# Exploring mutations in a minibinder for CheA

The target was the CheA signal transduction histidine kinase from Nocardioides, possibly a single domain of it.

Target sequence: MEDTMTGRLVAELAAMTRVAADQRHARNTLIRIQHDRREAVLDPDALGKILPAHEVVETFRAVNRAVRAEIWDVAQRCEDLSDGVREVRDLFRAVDADVAERFQALLGGPR

Starting minibinder sequence: MLKEILKQLNEIFDRASQGIQILKDYLKILEDAGETKSDAYKHVAKPVKKYEKYAKEFNKVIKVQEKLLAS

In silico complex, binder last:
């Protein structure tokens, strides 16, 4: 009974650790994608005067700016989630250790 | 928060795909006009190729979030 409950807590803490690591990995991947995007530059002068080249360049630039800002934002959200999950895991870990210590003291008390 | 992150990732993917499609449509116009060796074609083809590569990496991030949400 208690071994089953302890096993569930250990599994839950391990799952929290995995979630935090996965979110940190996602954040790092998004940062790498953002870095690689800097090399995808559209030079308006290279397109010349062919219509509708100006519209293509401006539309792509607008998309690029929006995507850049959104990637930074979601990368931050992944990092915040990772950090928040680690904080909760650490709180549960600390509370569990304190409860276990108090229980052992009670069992060994008369000695 | 995971649902919100996944929603935002999908919106980013869709917006980037729209931008890539605009460039692909322009490339198609140039292809139909026989301009595949022009400077304009080469300059647009480069960012299209790069965007396709990082869209694949971006989609991998989406798949990770979907898997976590399903578990």
């Amino acid at each position: 009974m208690e071994d089953t409950m302890t096993g569930r807590l250990v599994a839950e803490l391990a799952a929290m650790t995995r979630v935090a690591a996965d979110q940190r990995h996602a954040r790092n991947t998004l940062i790498r994608i953002q870095h690689d995007r800097r090399e995808a530059v559209l030079d308006p002068d290279a397109l010349g005067k062919i219509l509708p080249a100006h519209e293509v360049v401006e539309t792509f630039r607008a998309v690029n700016r929006a995507v850049r800002a959104e990637i930074w934002d979601v990368a931050q959200r992944c990092e915040d989630l990772s950090d928040g999950v680690r904080e909760v895991r650490d709180l549960f870990r600390a509370v569990d250790a304190d409860v276990a210590e108090r229980f052992q003291a009670l069992l060994g008390g008369p000695r | 928060m995971l649902k919100e992150i996944l929603k935002q990732l999908n919106e980013i993917f869709d917006r980037a795909s729209q931008g890539i499609q605009i460039l692909k449509d322009y490339l198609k116009i140039l292809e139909d006009a026989g301009e595949t060796k022009s400077d304009a074609y080469k300059h647009v083809a480069k960012p299209v190729k790069k965007y396709e590569k990082y869209a694949k990496e971006f989609n991998k991030v989406i798949k990770v979030q979907e898997k976590l949400l399903a578990s």

All structures, and all verdicts on whether a mutation strengthened, weakened or preserved binding, were computed rather than measured.

## 1. L23→Y

Engineering L23→Y into the binder was predicted to give the target a far looser partner. In the starting design, L23 on the binder's first helix rested against target F60. With tyrosine there, the complex could not be modelled reliably, so there were no new contacts to compare. The larger, more rigid side chain may simply not have fitted.

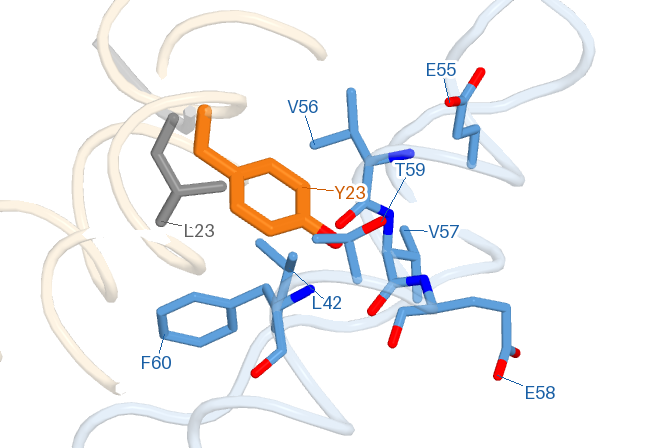
L23→Y laid onto the earlier design's pose, with the old side chain gray, the new one orange, and target residues including L42, V56 and F60 blue. These views use one predicted model apiece and draw its polar contacts as dashes; the text follows the consensus of the predictions, so the two can differ.

## 2. I12→V

With I12→V in place, the target was predicted to be engaged about as well as by the working design, still the starting sequence. Isoleucine on the first helix touched target E70, I71 and V74, whereas the shorter valine reached only E70. Binder R15 added a contact with target A66. A small loss of bulk here seemed tolerable.

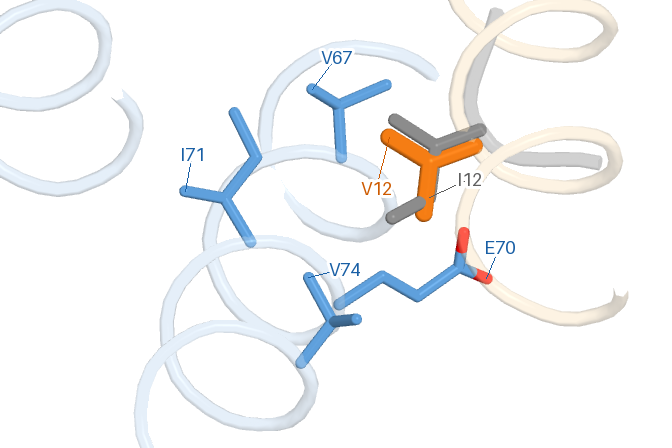
I12→V beside target V67, E70, I71 and V74.

## 3. E4→Y

The E4→Y candidate was expected to roughly match the working design as a binder. Glutamate near the start of the first helix only grazed target R77, while tyrosine lay against it. Aromatic rings often pair well with arginine, but exchanging a negative charge for that contact brought no clear benefit.

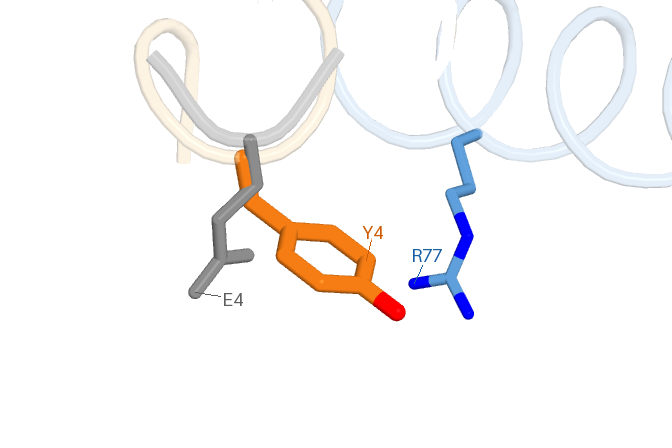
E4→Y next to target R77.

## 4. D14→K

In the predictions, D14→K came out about level with the working design. Neither side chain at this first-helix position kept in touch with the target, which probably explained why reversing the charge mattered so little. Elsewhere, binder Y26, L30 and L68 picked up target A53, I50 and V19 respectively, while binder R15 lost target V67 and binder F58 lost target I71.

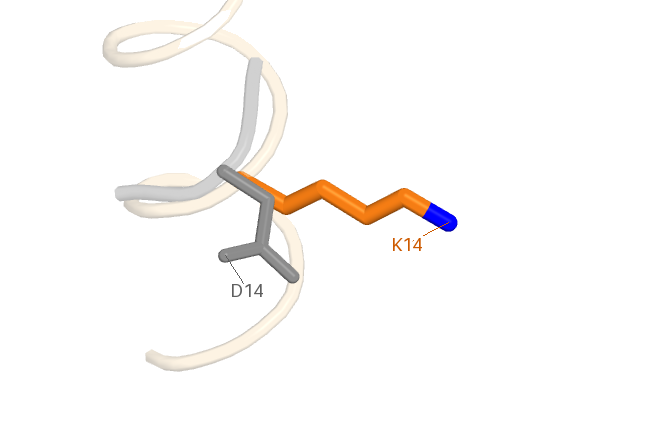
D14→K, with no target residue near enough to be drawn.

## 5. I5→V

Predicted affinity for the I5→V variant stayed about the same. Isoleucine, early in the first helix, had sat against target R77, C78 and L81, and valine kept only R77. Binder L68 gained target V19, and binder F58 lost target I71. The extra reach of isoleucine appeared dispensable.

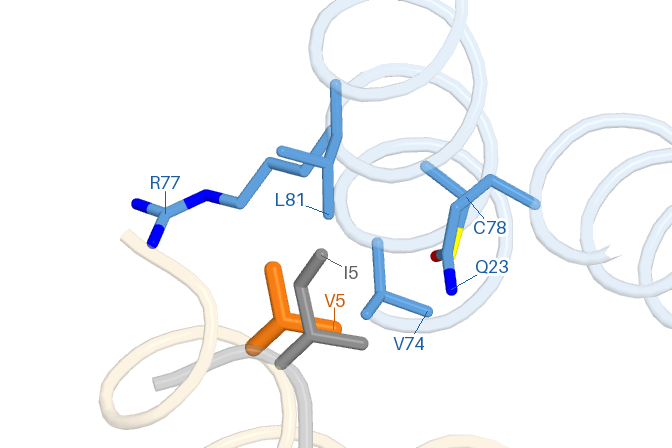
I5→V with target Q23, V74, R77, C78 and L81.

## 6. I12→Y

I12→Y left the design a far weaker binder in the predictions. Isoleucine had nestled against target E70, I71 and V74, but the tyrosine variant yielded no trustworthy bound arrangement. Since valine had been tolerated, the likely problem was size: a bulky ring is hard to accommodate where two helices lie close together.

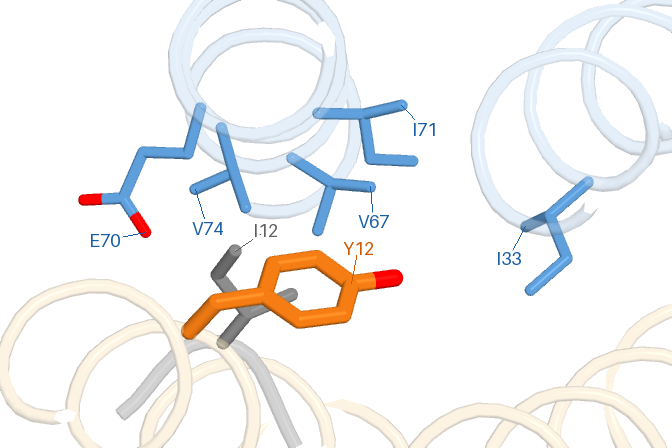
I12→Y among target I33, V67, E70, I71 and V74.

## 7. Y51→H

Building Y51→H into the binder made it a far tighter predicted partner for the target. Tyrosine on the second helix had formed hydrogen bonds with target R37 and N64 and leaned on A40 and F60. Histidine made no lasting target contact in this model. On the first helix, however, binder A16, I20 and L23 gained contacts with target V67, F60 and L42 respectively.

One reading was that the long tyrosine, despite its hydrogen bonds, had propped the surfaces apart, and that a smaller ring let nonpolar neighbours settle in. This candidate became the working design.

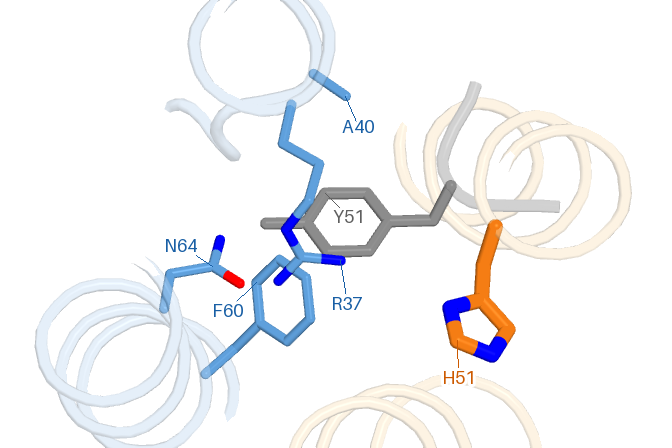
Y51→H near target R37, A40, F60 and N64.

## 8. G19→F

With G19→F added, the modelled binder engaged the target less well than the working design did. Glycine on the first helix had only skimmed target F60 and V63, and phenylalanine pressed against both. Binder K50 gained target A40, while binder H51 reached target R37 and formed a hydrogen bond to the A40 backbone.

Yet the contacts that binder A16, I20 and L23 had gained with Y51→H disappeared. The ring may have acted as a wedge, making its own contacts at its neighbours' expense. Glycine stayed.

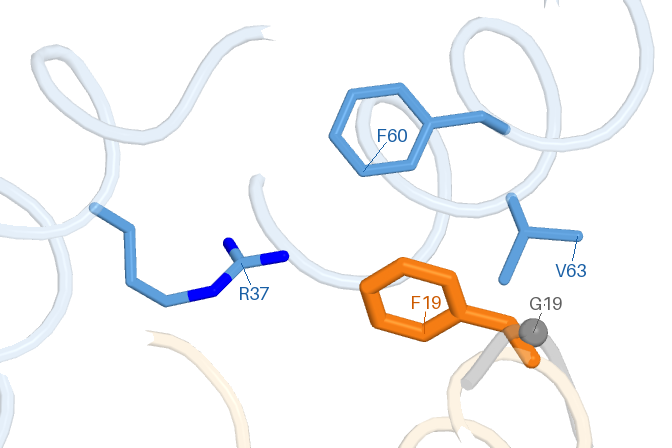
G19→F alongside target R37, F60 and V63.

## 9. Y54→F

The Y54→F candidate was expected to outperform the working design as a binder. Tyrosine on the second helix had touched target I33, D36 and R37, with a hydrogen bond to the D36 backbone. Phenylalanine kept only I33 and R37, so the contacts alone did not explain the gain. Possibly the hydrogen bond had not repaid the cost of taking the hydroxyl out of water. The mutation was carried forward with Y51→H.

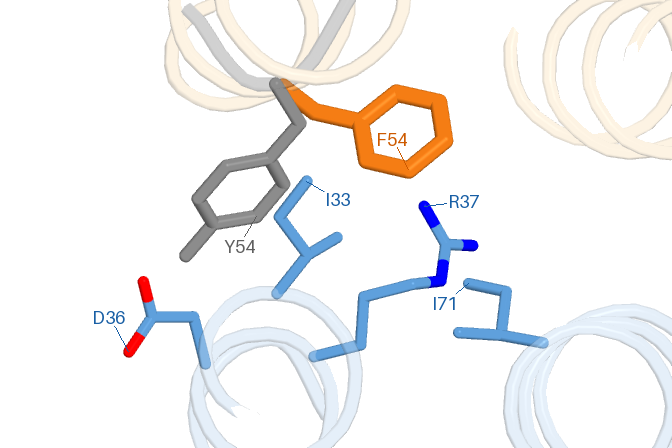
Y54→F with target I33, D36, R37 and I71.

## 10. S17→N

When modelled, S17→N finished roughly even with the working design. Neither serine nor asparagine at this first-helix site made a persistent target contact, so swapping one small polar group for another presumably changed little. Binder M1 lost its contact with target L81 at no evident cost.

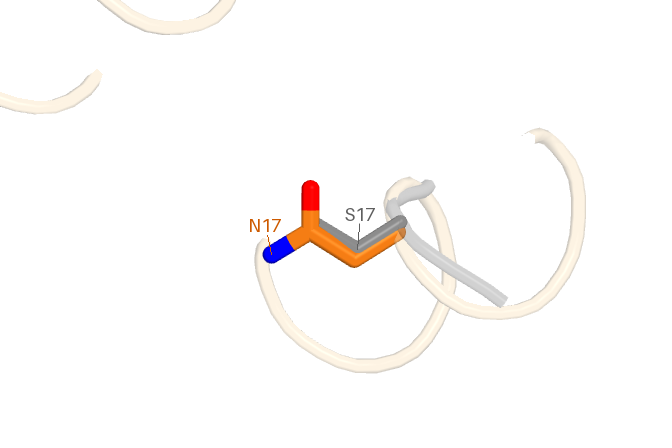
S17→N, with no target residue within drawing range.

## 11. P47→V

Predicted affinity went up with P47→V. Proline in the second helix had only brushed target A40, L42 and F60, whereas valine settled against the hydrophobic L42 and F60. Binder K50 and H51 both gained contact with target A40, with H51 also hydrogen bonding to its backbone. In exchange, binder A16, A40 and F54 lost target V67, L47 and I33 respectively.

Proline lacks the backbone hydrogen needed for regular helical bonding, so valine may have improved both the helix and its fit. It joined the working design.

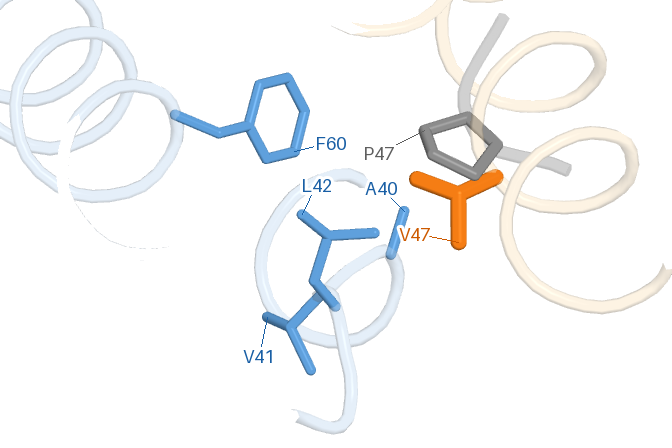
P47→V beside target A40, V41, L42 and F60.

## 12. Q8→T

Q8→T left the design an about equally good binder by prediction. Glutamine on the first helix had hydrogen bonded to target D73 and R77 and touched V74. Threonine lay against V74 and R77 and kept the bond to R77, but not to D73. Binder E35 and A40 gained target I50 and L47 respectively. A shorter polar side chain seemed sufficient, though it was not adopted.

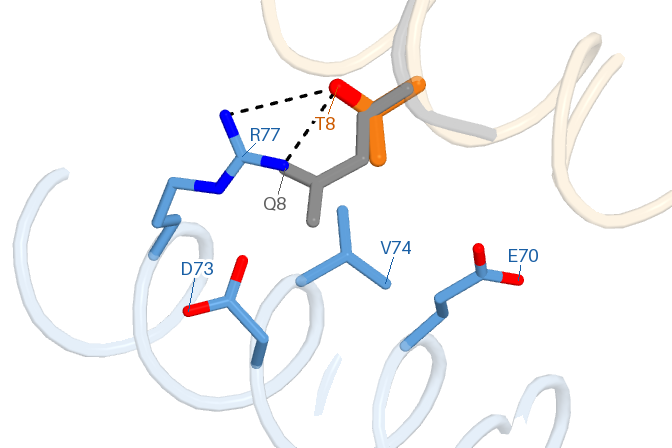
Q8→T near target E70, D73, V74 and R77.

## 13. F54→L

Introducing F54→L was predicted to offer the target an essentially unchanged partner. In the working design, phenylalanine now touched target D36, R37 and A40, while leucine touched I33, D36 and R37. Binder V47 traded target F60 for V41, and binder A16 and A40 regained target V67 and L47. The site apparently suited a nonpolar side chain, aromatic or not. Phenylalanine was retained.

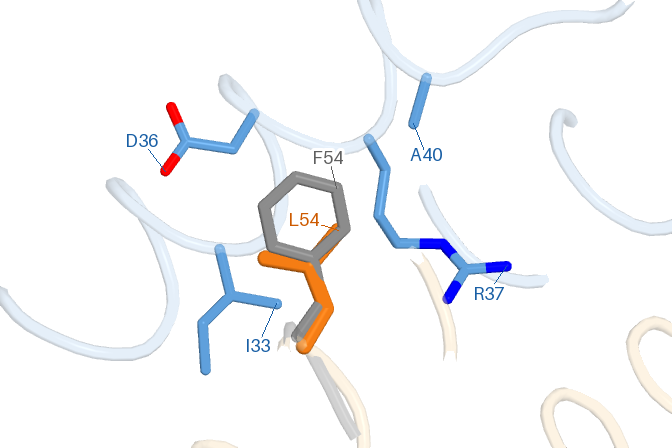
F54→L with target I33, D36, R37 and A40.

## 14. R15→Y

With R15→Y in place, computed binding was about as good as the working design's. Arginine on the first helix had contacted target V67 and formed a salt bridge with E70. Tyrosine instead lay across target V63, A66 and V67, and binder Q8 gained a hydrogen bond to E70. These gains may have offset the lost charge pair, but the mutation was not kept.

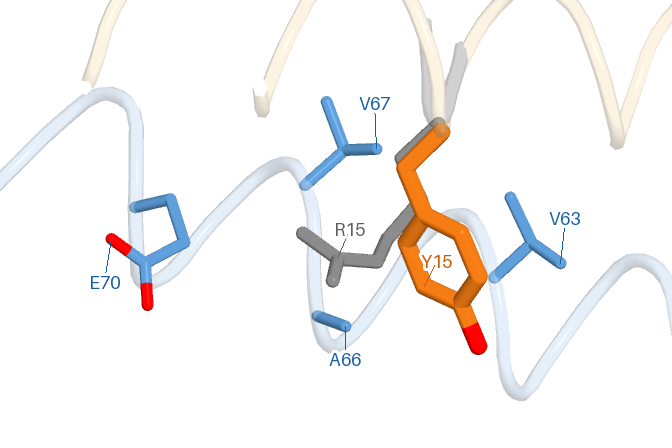
R15→Y alongside target V63, A66, V67 and E70.

## 15. V44→L

The working design was expected to be roughly matched as a binder by the V44→L candidate. Valine on the second helix had rested on target L47, while leucine made only glancing contact with target L42 and L51. Binder A40 gained target L47, but binder Y26 lost L47, A53 and its hydrogen bond to the target's I50 backbone. The contacts did not explain why these losses cost so little.

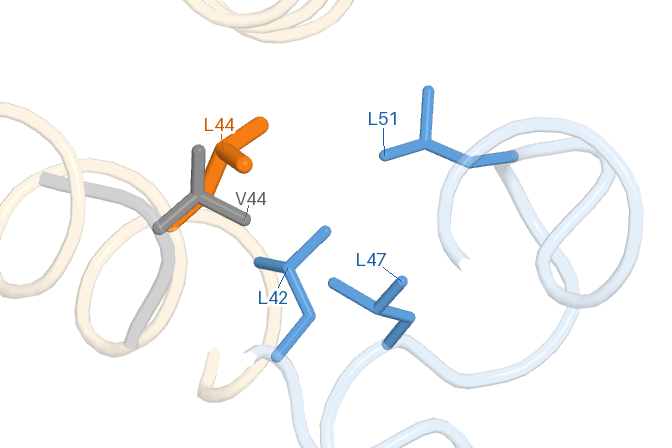
V44→L among target L42, L47 and L51.

## 16. L23→G

In the calculations, L23→G came out about level with the working design. Glycine gave up leucine's contacts with target L42 and F60, but binder V44 reached L42 and binder I22 reached F60, perhaps compensating. Binder A40 also gained target L47. Set beside the tyrosine result, which came from an earlier design, this suggested that excess bulk at position 23 mattered more than an empty space.

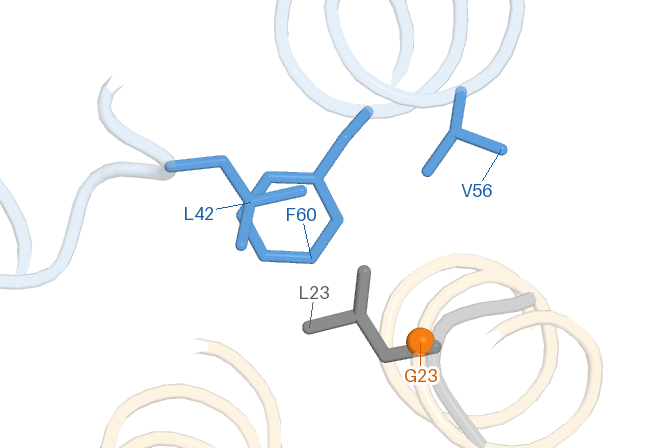
L23→G near target L42, V56 and F60.

## 17. I12→T

Predicted affinity for the I12→T variant held roughly steady. Threonine lost isoleucine's contacts with target I71 and V74, but stayed against E70 and added a hydrogen bond to it. Threonine is close to valine in shape, so compactness again seemed to be what this position required, even with a polar group present.

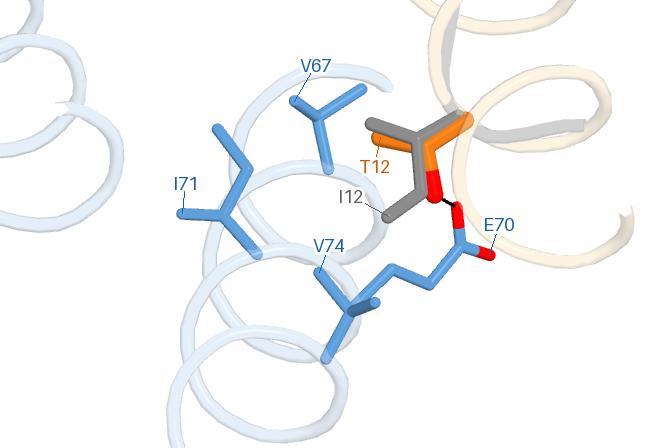
I12→T beside target V67, E70, I71 and V74.

## The final design and what the target wanted

The best design overall was candidate 11, carrying P47→V/Y51→H/Y54→F, all on the second helix. It was predicted to bind far better than the starting sequence, and its interface was modelled with confidence.

Final sequence: MLKEILKQLNEIFDRASQGIQILKDYLKILEDAGETKSDAYKHVAKVVKKHEKFAKEFNKVIKVQEKLLAS

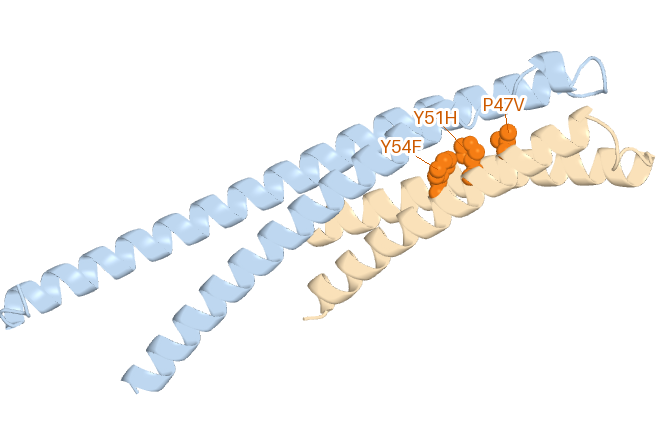
The whole final complex, with the target pale blue, the binder pale orange and the side chains of P47→V/Y51→H/Y54→F as orange spheres.

The predictions favored a largely hydrophobic face spread over both binder helices. On the first, I5, L9 and I12 covered the target's surface around I71, V74 and C78, while L23 and Y26 reached target F60 and V56. On the second, F58 and V61 met target L30. Polar links accompanied them: binder Q8 to target D73 and R77, binder R15 to target E70, binder E57 to target R32, and binder Q65 to target Q23.

The predicted gains centered on the target's D36 to L42 stretch and nearby F60. There the models favored valine over proline at binder position 47, histidine over tyrosine at 51, and nonpolar phenylalanine or leucine at 54. They tolerated smaller side chains at 5, 8, 12 and 23, tried one at a time. They disfavored the large aromatic rings tried at 12, 19 and 23, probably because the first helix needed room to lie close to the target.